# A nanobody against a bacterial isopropylmalate/homocitrate/citramalate synthase

A helical tryptophan near the C-terminus was the most distinctive residue of the site, which also included tyrosines, aliphatic side chains and glycine-bearing loops. The target was a bacterial isopropylmalate/homocitrate/citramalate synthase, or possibly one domain of it. All structures and outcomes here were computed, and no affinity was measured.

Target sequence: MKGVEIVKAYYNSFNQKDWQGMLDLLDENIRHESNQGDVRVGKEKFTAFLQKMDESYEETLTDMVFLAEETGTRVAVEFVVNGIYKKGEEGLPEAHGQTYVLPAGAFLEVKDGKITRVTTYYNLTLWIELVSK

Starting nanobody: QVQLQESGGGLVQAGGSLRLSCVASGRTSGIKMFVWFRQAPGKERKFVAAIYGNGPAYAESVKGRFTISRDNAKNTVHLQMNSLKPEDTAVYYCHSFVDRIDDHYWGKGTQVTVSS

Numbering ran sequentially along each chain, without an antibody scheme. Every change was made in the nanobody, and each mutant was built on and compared with the best design so far, termed the reference.

## CDR1 and CDR3

The Arg27Ile/Ile101Leu mutation severely compromised predicted affinity. In CDR1, Arg27 had hydrogen-bonded to the backbone of target Gly37, while Ile101 in CDR3 had nestled among target Phe49, Lys52, Met53 and Tyr57. The mutant could not be placed reliably, and neither change could be blamed alone.

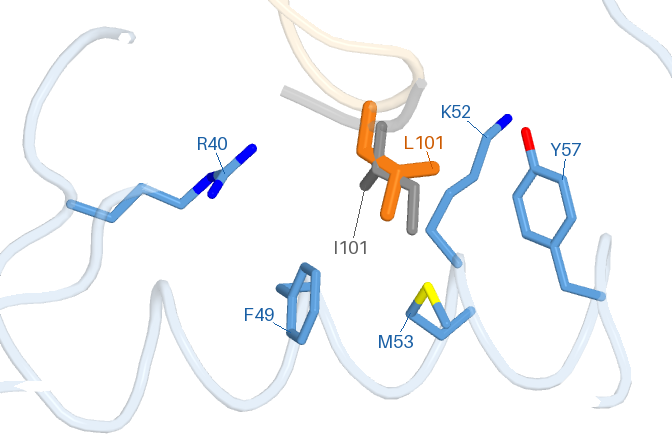
Ile101Leu near target Phe49, Lys52, Met53 and Tyr57, with the old side chain gray, the new one orange and target residues blue. Here and below, any dashes link polar atoms that lie close in one sampled model; a bond that most other predictions lack is treated as absent in the text.

Judged against the reference, the modelled hold of Arg27Gly/Tyr105Arg was far looser. The pair removed the side chains that had hydrogen-bonded to target Gly37 and Asp38, respectively. Arginine might in principle pair with that aspartate, but no dependable binding mode emerged.

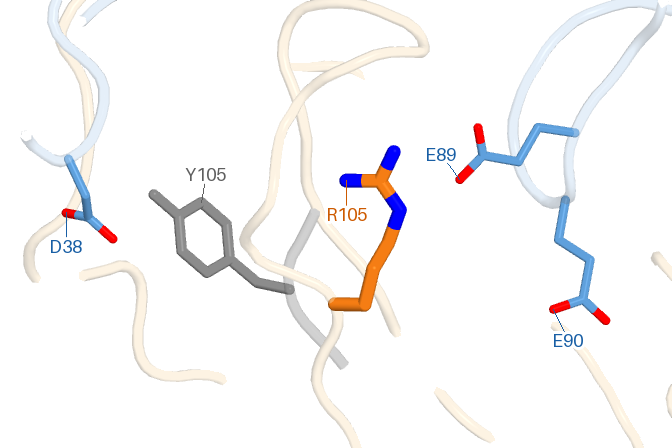
Tyr105Arg, laid onto the earlier design's pose, near target Asp38, Glu89 and Glu90.

When Met33Asn was set against the reference, its predicted binding proved superior. The CDR1 methionine had lain against Leu124, Thr125 and Ile128 of the target helix, whereas asparagine only grazed Leu124 and Ile128. Binder Val98 gained packing against target Asn35. Close packing at position 33 was apparently dispensable, and this mutant became the reference.

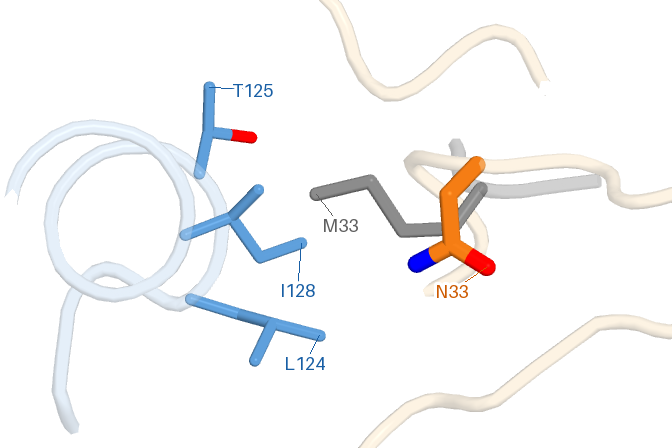
Met33Asn beside target Leu124, Thr125 and Ile128.

For Asn33Phe/His95Gly, the prediction was much weaker affinity. Phenylalanine packed against target Leu124 and Ile128, but binder Phe97 lost those same partners, suggesting competition for one surface. Glycine at the base of CDR3 also gave up the histidine's contact with target Gly91 and may have loosened the loop.

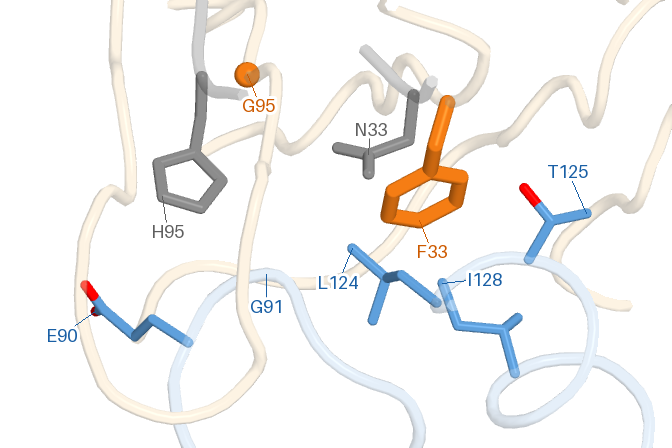
Asn33Phe/His95Gly with target Gly91, Leu124 and Ile128.

The Asp99Tyr/Tyr105Pro mutation sharply reduced expected affinity. In CDR3, Asp99 had touched target Ser34 and hydrogen-bonded to target Tyr122, and Tyr105 had bonded to target Asp38. Either a bulky ring or a backbone-constraining proline could have disturbed the loop, but the modelled placement was too uncertain to tell.

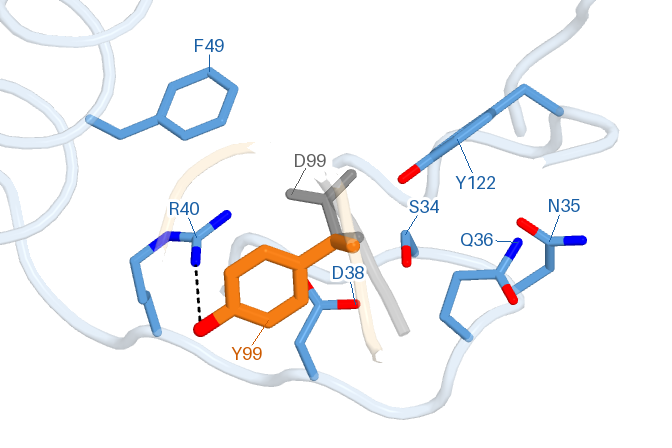
Asp99Tyr near target Ser34, Asn35 and Tyr122.

## CDR2 and the middle of CDR3

The Tyr52Leu mutant had a looser predicted hold than the reference. The CDR2 tyrosine had bridged two parts of the target, hydrogen-bonding to the Gly91 backbone and packing against Ile128. Leucine, shorter and without a hydroxyl, merely brushed both.

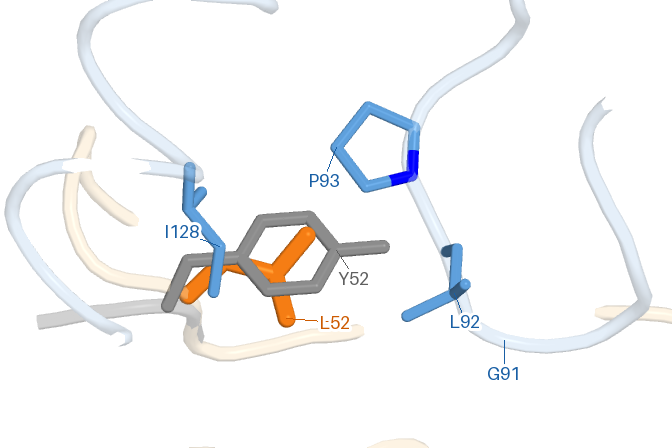
Tyr52Leu between target Gly91 and Ile128.

Val98Arg surpassed the reference in computed binding and replaced it. This CDR3 position kept its backbone hydrogen bond to target Asn35 but lost the valine's packing there. Arginine formed no salt bridge, so any benefit may have been indirect: binder Val35 now met target Gly91, and binder Tyr52 reached target Pro93.

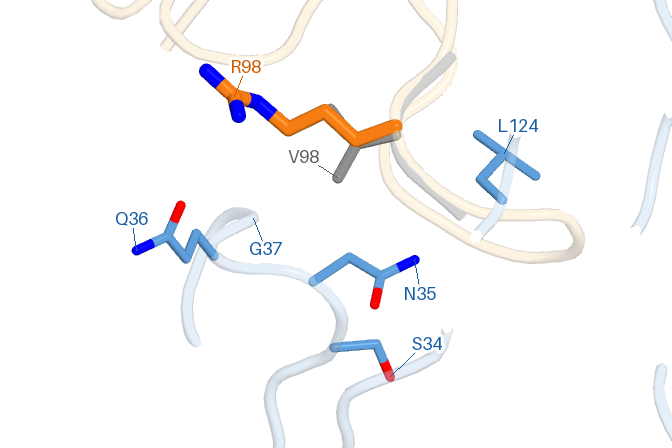
Val98Arg near target Asn35, Gln36 and Gly37.

Phe97Met left predicted affinity essentially as it was, and phenylalanine was retained. The CDR3 ring had covered target Leu92, Leu124 and Ile128. Methionine lay against target Gly91 and Leu124, while binder Asn33 picked up target Thr125 and Ile128. A flexible hydrophobic residue thus seemed adequate when a neighbour compensated.

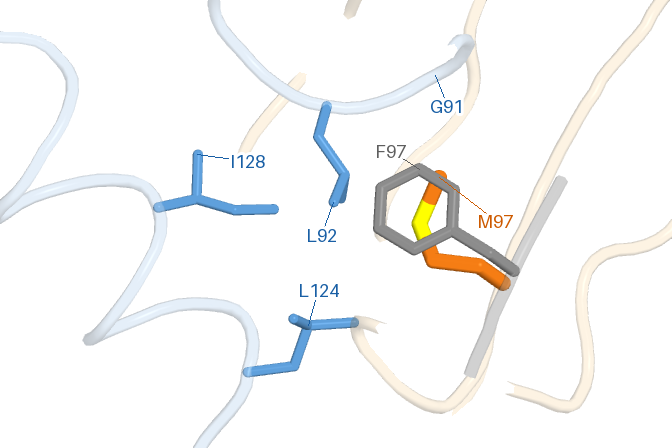
Phe97Met among target Gly91, Leu92, Leu124 and Ile128.

The Arg100Met/Ile101Phe mutation greatly compromised modelled affinity. Methionine preserved the arginine's packing against target Tyr57, Tyr122 and Trp127, but not its salt bridge to target Glu59 or its side-chain hydrogen bonds to target Tyr100 and Tyr122. Phenylalanine kept the isoleucine's partners, while binder Tyr52 lost its bond to target Gly91. The missing charge was a plausible cause, although crowding by the new ring could not be excluded.

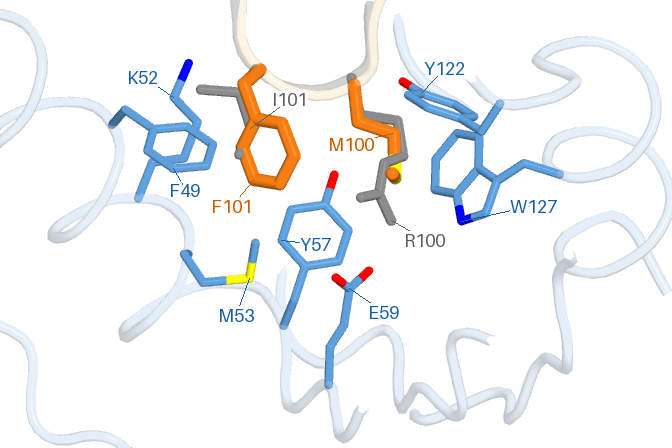
Arg100Met/Ile101Phe with target Phe49, Tyr57, Glu59, Tyr122 and Trp127.

Relative to the reference, Tyr52Glu was expected to hold far more loosely. Glutamate still touched target Ile128 but lost both the hydrogen bond to target Gly91 and the packing against target Pro93. A carboxylate cannot donate a hydrogen bond and was probably ill suited to these nonpolar surroundings.

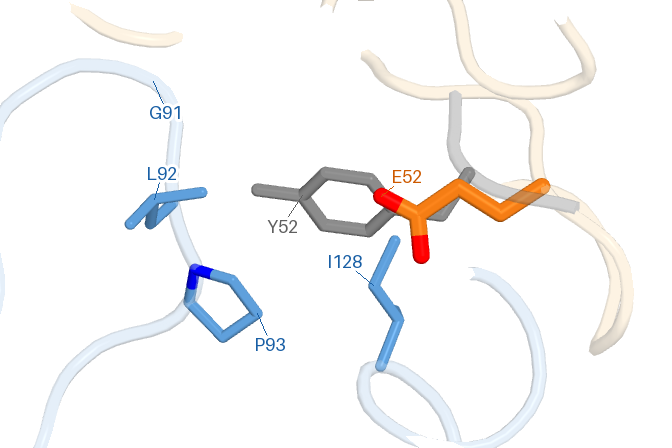
Tyr52Glu near target Gly91, Pro93 and Ile128.

## The target's Ser34–Arg40 segment and the helical flank

Set against the reference, Asp103Arg was markedly inferior in predicted binding. Despite lying near the like-charged target Asp38, the CDR3 aspartate had bonded to that residue's backbone, packed against target Gly37 and formed a salt bridge with target Arg40. Arginine turned instead to target Glu89 and Leu92, and its new salt bridge apparently could not replace the original anchorage.

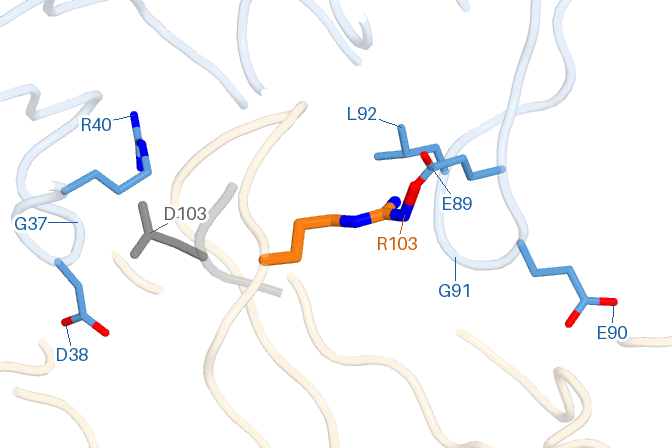
Asp103Arg with target Asp38, Arg40, Glu89 and Leu92.

For Ala57Arg/Asp99Asn, the models indicated improved affinity, and the mutant became the reference. In CDR2, alanine had made no lasting contact, and arginine only skimmed target Ser132. Asn99 kept the hydrogen bond to target Tyr122 and added bonds to target Asn35 and the Ser34 backbone, although binder Arg98 lost its own to Asn35. An amide can both donate and accept hydrogen bonds, which may have suited this polar patch, but the two changes were not tested separately.

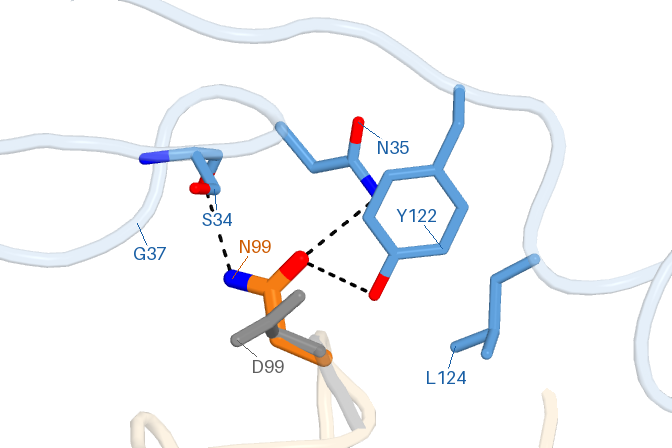
Asp99Asn beside target Ser34, Asn35 and Tyr122.

The Tyr52Ile mutation cut predicted affinity steeply. Like leucine, isoleucine made only glancing contact with target Gly91 and Ile128, and the tyrosine's hydrogen bond and its contact with target Pro93 disappeared. Every replacement at this position had lost that bond, suggesting that the ring's reach and hydroxyl mattered more than hydrophobicity alone.

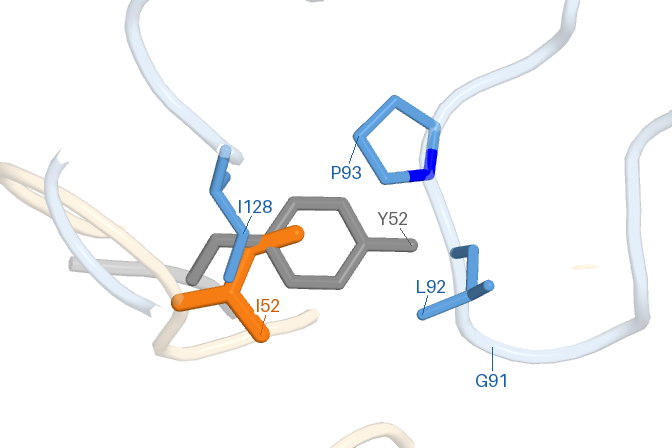
Tyr52Ile near target Gly91, Pro93 and Ile128.

The modelled hold of Phe97Tyr was looser than that of the reference. Tyrosine retained the packing against target Leu92, Leu124 and Ile128 and even added a hydrogen bond to the backbone of target Gly91. These contacts did not explain the decline, though a hydroxyl may have been costly to bury where phenylalanine and methionine both fitted.

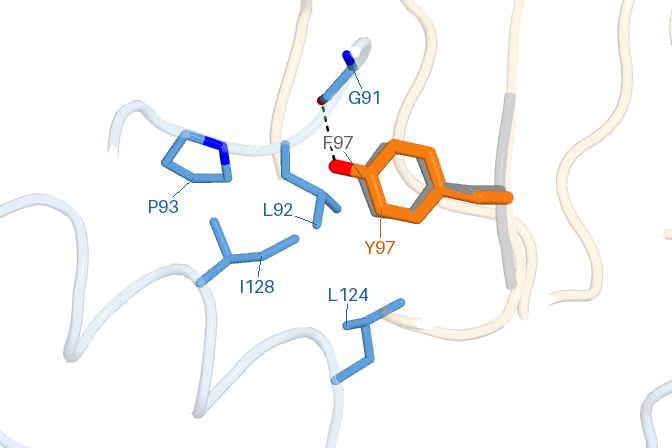
Phe97Tyr among target Gly91, Leu92, Leu124 and Ile128.

Asn54Asp was indistinguishable from the reference in computed binding and was not adopted. The CDR2 asparagine had lightly touched target Ile128, Glu129 and Ser132. Aspartate sat against the like-charged Glu129 without evident penalty, perhaps because solvent screened this edge of the interface.

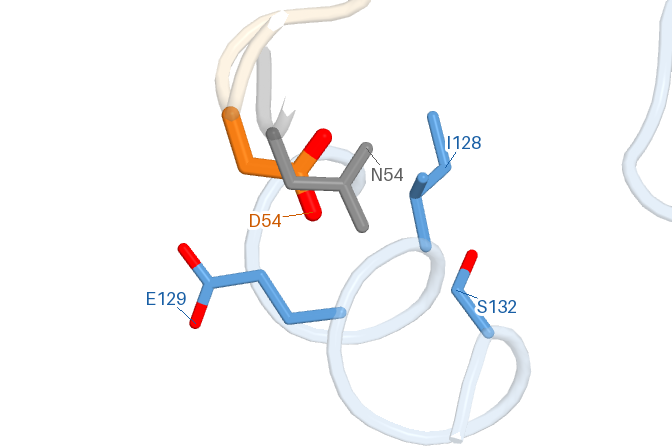
Asn54Asp beside target Ile128, Glu129 and Ser132.

With Asn33Thr/Asp103His, predicted affinity weakened greatly. Threonine grazed the target helix much as asparagine had. Histidine kept the bond to the backbone of target Asp38 but lost the salt bridge to target Arg40, and binder Asn99 lost its bonds to target Asn35 and Tyr122. The result echoed Asp103Arg, although a contribution from threonine remained possible.

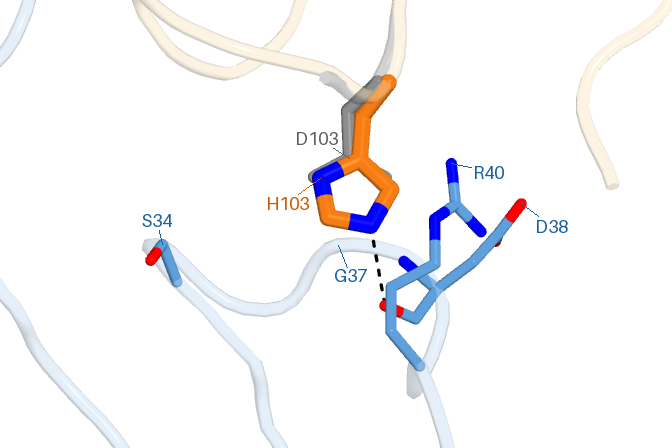
Asp103His near target Gly37, Asp38 and Arg40.

The Asn99Ile mutation compromised expected affinity. Isoleucine packed against target Ser34, Asn35 and Tyr122 but could reproduce none of the asparagine's hydrogen bonds to them. Filling this space was apparently insufficient without polar complementarity.

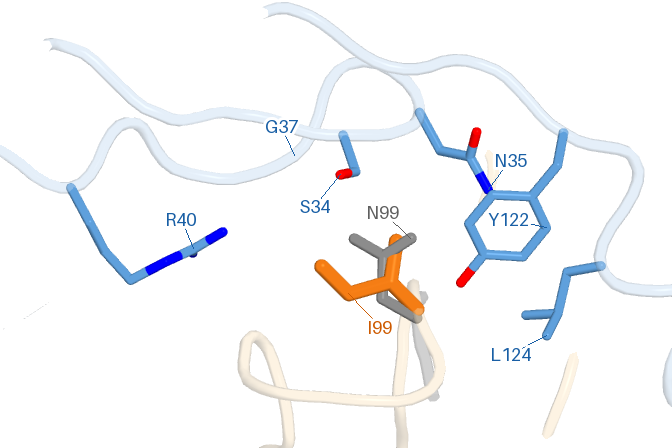
Asn99Ile among target Ser34, Asn35 and Tyr122.

The predicted hold of Asp102Glu was neither firmer nor looser, so the reference stood. The longer CDR3 side chain preserved the salt bridge to target Arg40 and also reached target Phe49. Either acid seemed able to serve here.

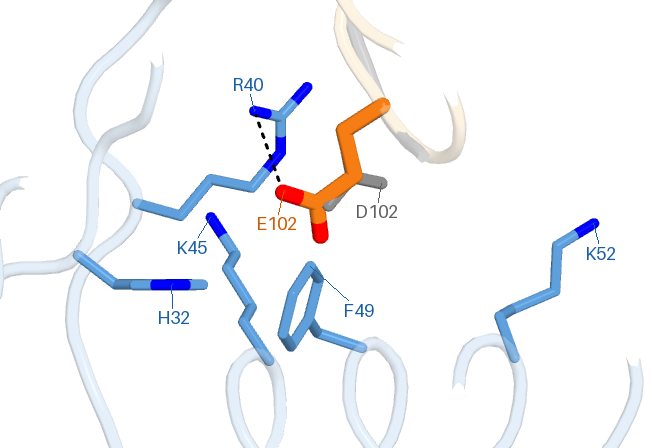
Asp102Glu with target Arg40 and Phe49.

## The assembled interface

The best design carried Met33Asn/Ala57Arg/Val98Arg/Asp99Asn. Its predicted binding was far better than that of the starting nanobody, and its interface was modelled with confidence.

Final nanobody: QVQLQESGGGLVQAGGSLRLSCVASGRTSGIKNFVWFRQAPGKERKFVAAIYGNGPRYAESVKGRFTISRDNAKNTVHLQMNSLKPEDTAVYYCHSFRNRIDDHYWGKGTQVTVSS

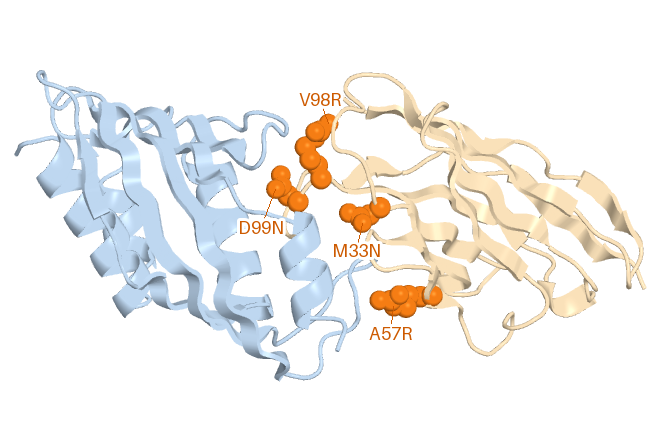
The whole final complex, with the target pale blue, the binder pale orange and side chains differing from the start as orange spheres.

The predictions favored an interface carried by CDR3 and braced by binder Tyr52, whose ring and hydroxyl linked target Gly91, Pro93 and Ile128. Within CDR3, they preferred phenylalanine or methionine at 97 for the target's hydrophobic patch around Leu124, arginine over valine at 98, and a compact hydrogen-bonding residue at 99, with asparagine in the best design. Either acid at 102, together with aspartate at 103, suited target Arg40. Binder Arg100, pairing with target Glu59 beside Trp127, and binder Ile101, against target Phe49 and Met53, appeared worth keeping, although neither was changed alone. At the margins, asparagine was preferred to methionine at binder position 33, and position 54 tolerated an acid.

The predictions argued against aliphatic or acidic replacements for binder Tyr52, a hydroxyl on the ring at 97, a purely hydrophobic residue at 99, and loss of the negative charge at 103.